# Tuning a nanobody against a HicB family protein

The target, a bacterial HicB family protein: MLVKAEAYYDGKFWCARGIGADFFTQGRTLDELLRNAKEAAGLHFAGSRPRGKALTLLLLSETEVPRGKTAAG

The starting nanobody: QLQLVESGGGLVQAGGSMRLSCAASGSISGYPMGWHRQAPGKQRELVAAIGSRSTYYDDSVKGRFTISRDNTKNTVYLQMNSLKVEDTAVYYCARLDIANNWEPYWGQGTQVTVSS

Co-folded model of the target and the binder:
Amino acid sequence: MLVKAEAYYDGKFWCARGIGADFFTQGRTLDELLRNAKEAAGLHFAGSRPRGKALTLLLLSETEVPRGKTAAG
Amino acid sequence: QLQLVESGGGLVQAGGSMRLSCAASGSISGYPMGWHRQAPGKQRELVAAIGSRSTYYDDSVKGRFTISRDNTKNTVYLQMNSLKVEDTAVYYCARLDIANNWEPYWGQGTQVTVSS
């Protein structure tokens, strides 16, 4: 079963909000966010998840690619 | 061996409130916990669940029921407000095992009966 969430950094925490499902979580690092998002998605669908079906989390993030800085400076 | 023992059930009038407790014989820290219920002739259904940072509620109980936990006491609670006759069921506490496809480890159950 595919579950989607939008991920973003708010300046202090990494955050995840479900897309098509009403859940929200956060973490201090991206790794912590991923663990927490797996839990939140799992809780959200624990009663409706077909037995024996894996839950797959698609975490989407829009991130600007910064211009590189040279060490000339 | 883990044991989950529910308590706090009984008879209550519609519109009333009741708090269920689930005492675990071992640590529940790090495990998602759930409350399920089973009305006569129906399948057991998830009512509410709580993890380390998240909660879930079935639509039929949102705004009326609150799940909480105290990991230092190895206890999970279900506060039930504005009870309806339709909430009548045996309520089961469960430990949910993320590593084993969220398979529940069930408690013994406690009867909740809501009279009109």

The target site centres on a helix carrying Lys38, Glu39, Gly42, Leu43 and His44, followed by a loop with Arg49, Arg51 and Gly52. Numbering is sequential along each chain, not an antibody scheme. Every structure and effect here is computed rather than measured.

## 1. Positions 52 and 102

With aspartate in place of Ser52 and glycine in place of Trp102, predicted binding rises sharply. In CDR2, Asp52 loses serine's side-chain hydrogen bond to target Glu39 but keeps the backbone one. In CDR3, tryptophan's packing against target Glu39, Gly42, Leu43 and Arg49 disappears, while binder Ser54 and Ile98 gain contact with Glu39. Removing the bulk may let the binder settle differently. This mutant becomes the parent sequence.

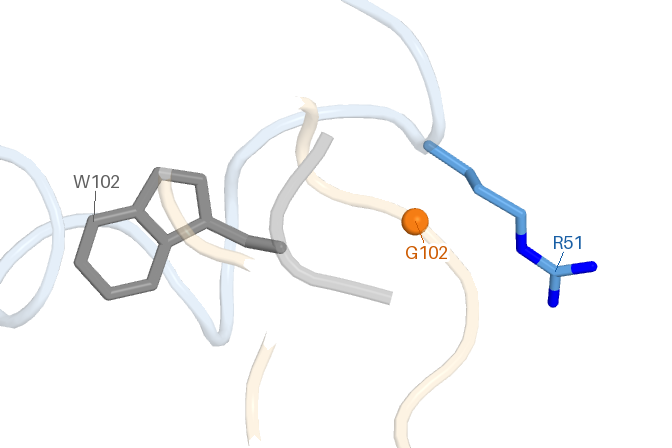
Glycine in place of Trp102 near target Arg51, with the old binder overlaid on the new pose (old side chain gray, new orange, target blue). The close-ups each come from a single predicted structure, whose polar contacts are dashed; only those that persist from model to model count as bonds in the text.

## 2. Positions 56 and 99

Tryptophan in place of Tyr56 and serine in place of Ala99 make the modelled interaction weaker. Both positions keep their contacts, and Trp56 adds a hydrogen bond to the target's His44 backbone. However, binder Asp52 now lies close to target Glu39, so charge repulsion may contribute. The parent stays.

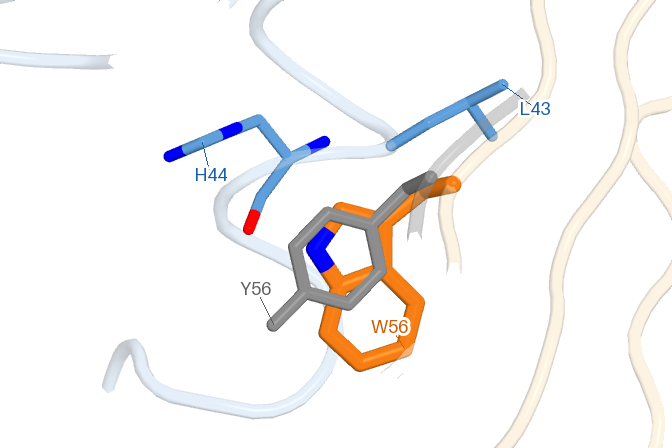
Tryptophan in place of Tyr56, beside target Leu43 and His44.

## 3. Positions 99 and 101

With tyrosine in place of Ala99 and glycine in place of Asn101, the binder is predicted to hold the target more firmly. Tyr99 adds packing against target Lys38. Gly101 gives up asparagine's contacts with target Arg49 and Pro50 but keeps the backbone bond to Gly52. Either the packing or a more pliable CDR3 could help, and both swaps carry forward.

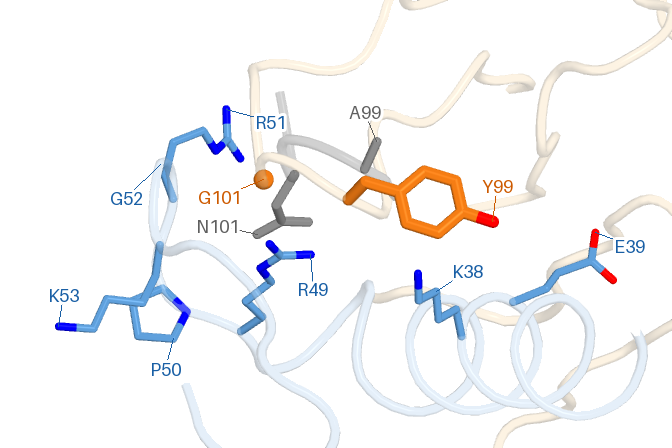
Tyrosine in place of Ala99 and glycine in place of Asn101, with target Lys38, Arg49 and Gly52.

## 4. Positions 56 and 98

Serine in place of Tyr56 with arginine in place of Ile98 is a large step backward in predicted binding. Ile98 lies against target Glu39, Gly42 and Leu43 and bonds through its backbone to Arg49, whereas arginine finds no stable contact. Ser56 still reaches target Leu43 but loses His44. Lost packing probably matters, and both swaps are dropped.

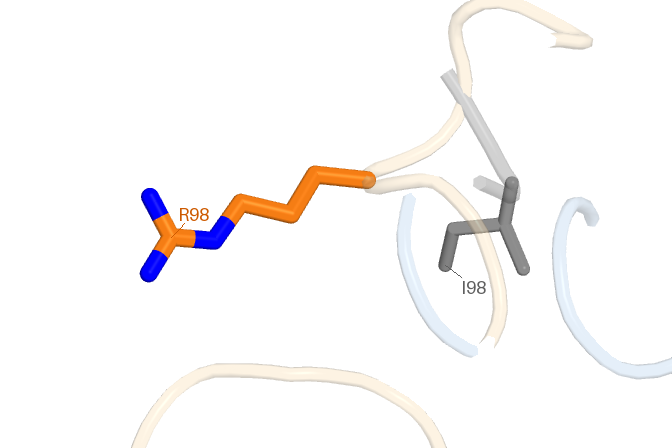
Arginine in place of Ile98, with the old binder overlaid on the new pose.

## 5. Positions 56 and 98

The mutant with valine in place of Tyr56 and serine in place of Ile98 is modelled as a far weaker binder. No reliable pose emerges, so its contacts cannot be read. Shrinking both side chains plausibly removes the cover over target Leu43. The parent stands.

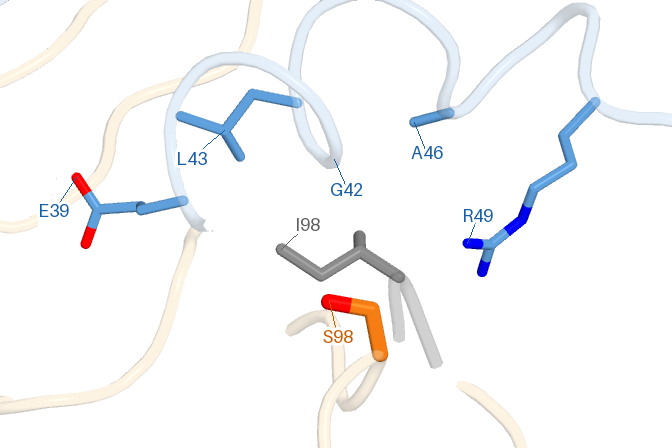
Serine in place of Ile98, with target Glu39, Gly42 and Leu43.

## 6. Positions 49 and 99

Valine in place of Ala49 and arginine in place of Tyr99 greatly weaken predicted binding and are discarded. The pose is again uncertain. Valine might crowd target Leu43, which the alanine touches, or arginine might be repelled by target Lys38 and Arg49.

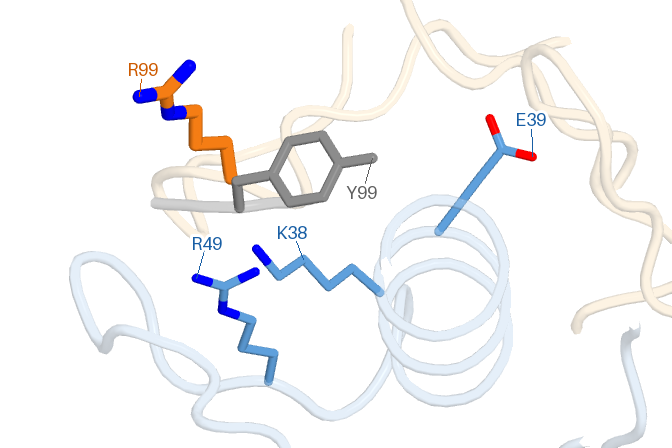
Arginine in place of Tyr99, with target Lys38, Glu39 and Arg49.

## 7. Positions 52 and 99

Given isoleucine in place of Asp52 and proline in place of Tyr99, predicted binding drops. Both backbone hydrogen bonds survive, but position 99 leaves target Lys38 and binder Ile98 loses its packing against target Glu39. Proline's rigidity may shift its neighbour. Neither swap is kept.

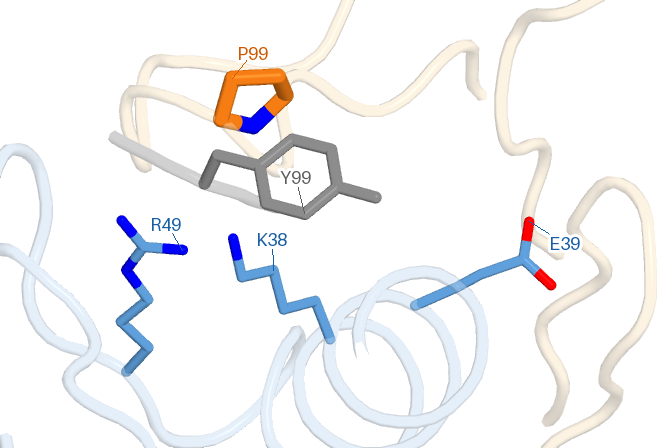
Proline in place of Tyr99, with target Lys38, Glu39 and Arg49.

## 8. Positions 52 and 98

Serine in place of Asp52 and alanine in place of Ile98 make the computed interaction much weaker. Ser52 regains its side-chain bond to target Glu39. Ala98 keeps its contacts with target Gly42 and Arg49 but falls short of Glu39 and Leu43, suggesting that isoleucine's nonpolar bulk matters. The parent is unchanged.

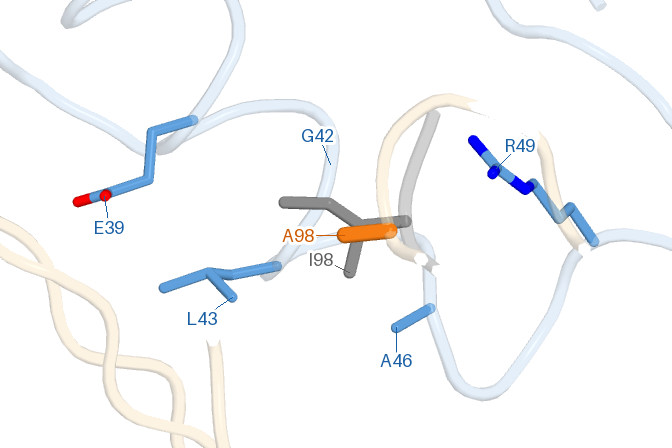
Alanine in place of Ile98, with target Glu39, Gly42 and Leu43.

## 9. Positions 52 and 100

With methionine in place of Asp52 and glycine in place of Asn100, the binder is expected to hold about as firmly, so the parent stays. Met52 keeps the backbone bond to target Glu39, which needs no particular side chain. Asn100 only grazes the target loop, so glycine probably has little to lose.

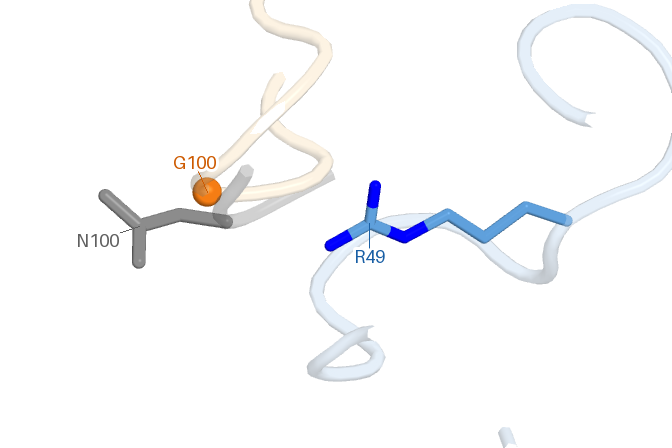
Glycine in place of Asn100, near target Arg49.

## 10. Positions 52 and 99

Serine in place of both Asp52 and Tyr99 is neither a gain nor a loss in predicted binding. Ser52 adds a hydrogen bond to target Glu39, while Ser99 loses target Lys38 but keeps its backbone bond to Arg49. These effects may cancel, or both may be small. Neither swap carries forward.

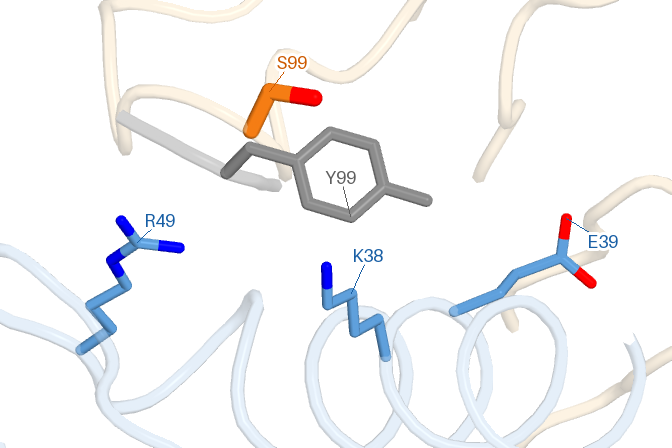
Serine in place of Tyr99, with target Lys38, Glu39 and Arg49.

## 11. Positions 97 and 98

Modelled with glutamate in place of Asp97 and tryptophan in place of Ile98, the binder looks far weaker. Trp98 touches the same target residues as isoleucine, but Glu97 loses a glancing contact with target Arg49, and binder Tyr99 loses its backbone bond there. The large ring may distort CDR3. The mutant is set aside.

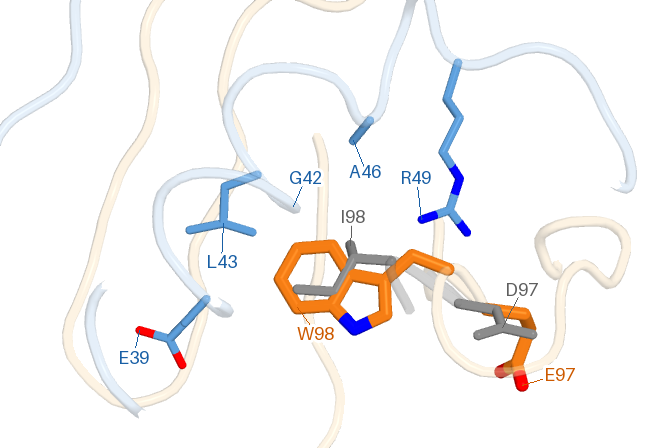
Glutamate in place of Asp97 and tryptophan in place of Ile98, with target Glu39, Leu43 and Arg49.

## 12. Positions 98 and 103

Serine in place of Ile98 and methionine in place of Glu103 sharply weaken predicted binding. Ser98 makes no lasting contact, and neutral Met103 touches target Arg51 without glutamate's salt bridge. Binder Gly101 also loses its bond to target Gly52, suggesting that CDR3 loosens along its length. The parent remains.

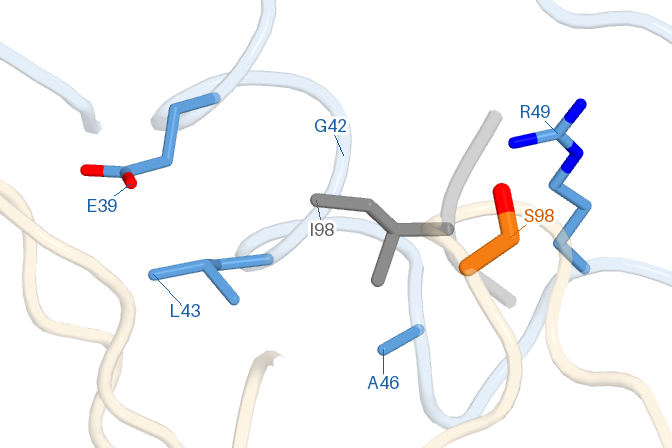
Serine in place of Ile98, with target Gly42, Leu43 and Arg49.

## 13. Positions 53 and 56

Given valine in place of Arg53 and histidine in place of Tyr56, predicted binding rises. Val53 keeps the contacts with target Asn36 and Glu39. His56 preserves ring packing against target Leu43 and His44 and adds a hydrogen bond to the His44 backbone, while binder Tyr99 gains a backbone bond to target Leu55.

A closer fit may outweigh the salt bridges lost from binder Arg53 and Lys62 to target Glu32 and Asp22, respectively. This mutant becomes the parent sequence.

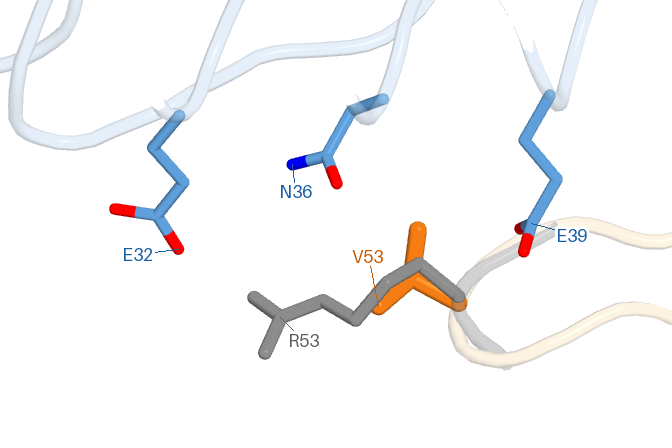
Valine in place of Arg53, with target Glu32, Asn36 and Glu39.

## 14. Positions 56 and 99

Tyrosine in place of His56 and serine in place of Tyr99 leave the modelled interaction about level. The bonds to the target's His44 and Leu55 backbones go, as does position 99's packing. Renewed contacts from binder Ser54 to target Glu39 and binder Lys62 to target Asp22 may compensate. The parent is retained.

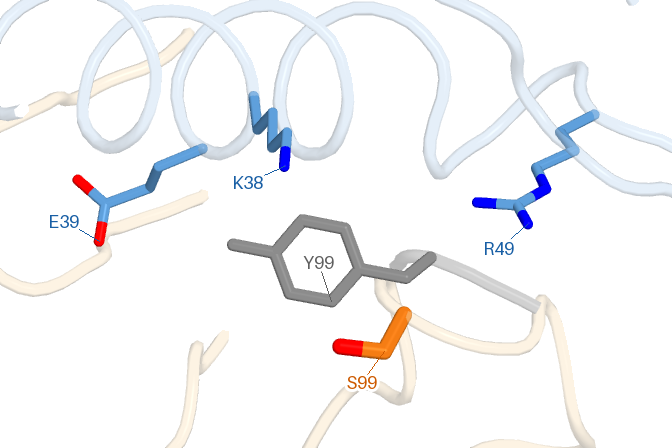
Serine in place of Tyr99, near target Lys38, Glu39 and Arg49.

## 15. Positions 54 and 56

With arginine in place of Ser54 and asparagine in place of His56, the predicted hold is much less firm. Arg54 gains hydrogen bonds to target Phe24 and Thr25 but loses the backbone bond to Glu39. Asn56 loses target His44, and binder Ala49 comes off target Leu43. The new polar contacts apparently cannot replace the fit against the helix, and both swaps are dropped.

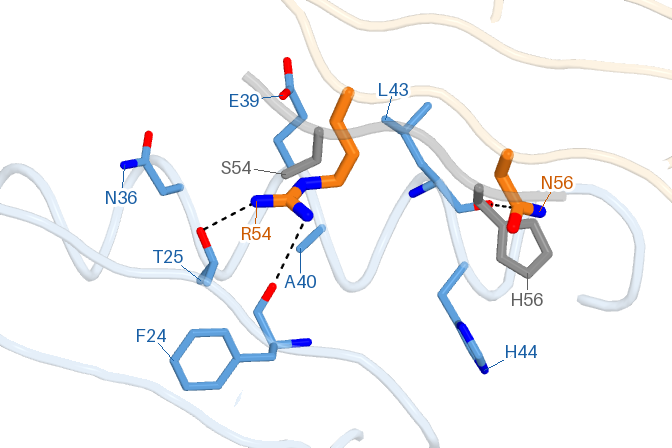
Arginine in place of Ser54 and asparagine in place of His56, with target Phe24, Thr25, Leu43 and His44.

## 16. Positions 56 and 99

Tyrosine in place of His56 with alanine in place of Tyr99 brings no clear gain or loss in predicted binding. Tyr56 still covers target Leu43 and His44, while Ala99 merely brushes target Arg49. Tyrosine's broad contacts at 99 therefore look dispensable, although binder Ser54 and Lys62 again regain contacts. The parent stays.

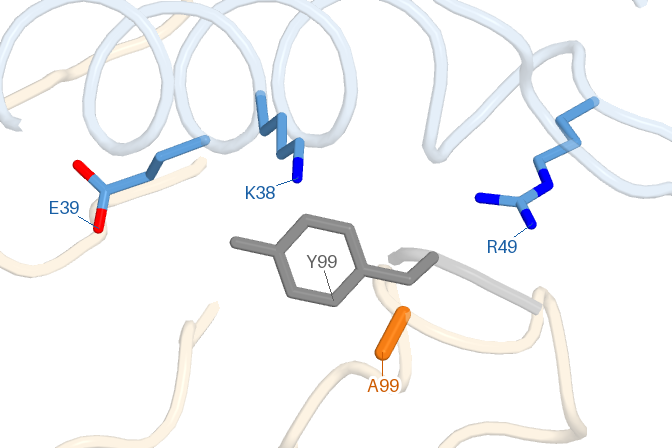
Alanine in place of Tyr99, with target Lys38, Glu39 and Arg49.

## 17. Positions 49 and 99

The mutant with tyrosine in place of Ala49 and tryptophan in place of Tyr99 is modelled as a much weaker binder. Tyr49 reaches beyond target Leu43 to Ala46, while the binder's framework Leu46 loses target Ala46 and Gly47. Trp99 loses the backbone bonds to target Arg49 and Leu55. The added bulk may wedge the surfaces apart, and neither swap is kept.

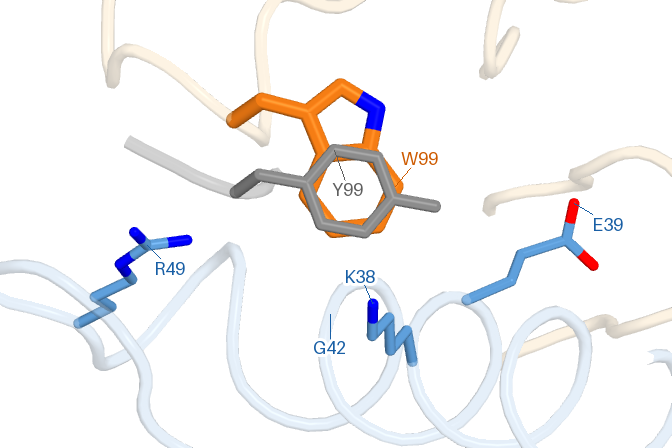
Tryptophan in place of Tyr99, with target Lys38, Glu39 and Arg49.

## What this target wants

The best design is mutant 13, which includes the swaps from mutants 1 and 3 and is predicted to bind far better than the start: QLQLVESGGGLVQAGGSMRLSCAASGSISGYPMGWHRQAPGKQRELVAAIGDVSTHYDDSVKGRFTISRDNTKNTVYLQMNSLKVEDTAVYYCARLDIYNGGEPYWGQGTQVTVSS

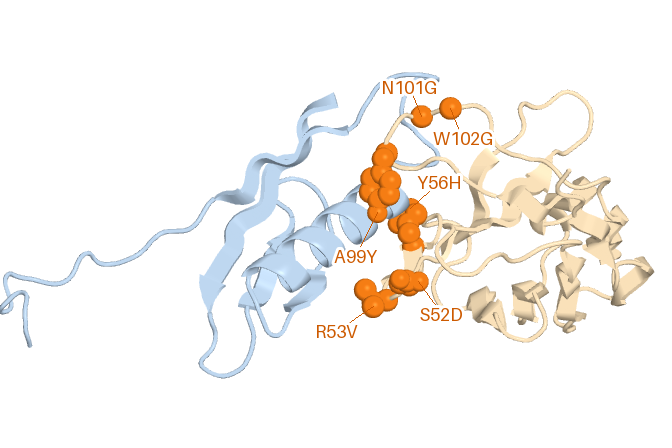
The final complex, with the target pale blue, the binder pale orange and side chains that differ from the start as orange spheres.

Because the swaps come in pairs, single-position preferences are inferences. The predictions favor close packing around target Gly42, Leu43 and His44, supplied by a medium-sized hydrophobic isoleucine at binder position 98, a histidine or tyrosine ring at 56 and a small alanine at 49.

Around that core, they favor backbone bonds from binder positions 52 to 54 to target Glu39, with compact Val53 and Ser54. Along the target loop, they favor binder glycines at 101 and 102 and an acidic Glu103 facing target Arg51. Binder positions 52 and 100 look tolerant, and 99 accepts tyrosine, serine or alanine.

The predictions argue most consistently against replacing Ile98, since every mutant that does so fares far worse. They also disfavor designs with extra bulk at 49, arginine at 54, tryptophan or a ringless side chain at 56, and arginine, proline or tryptophan at 99.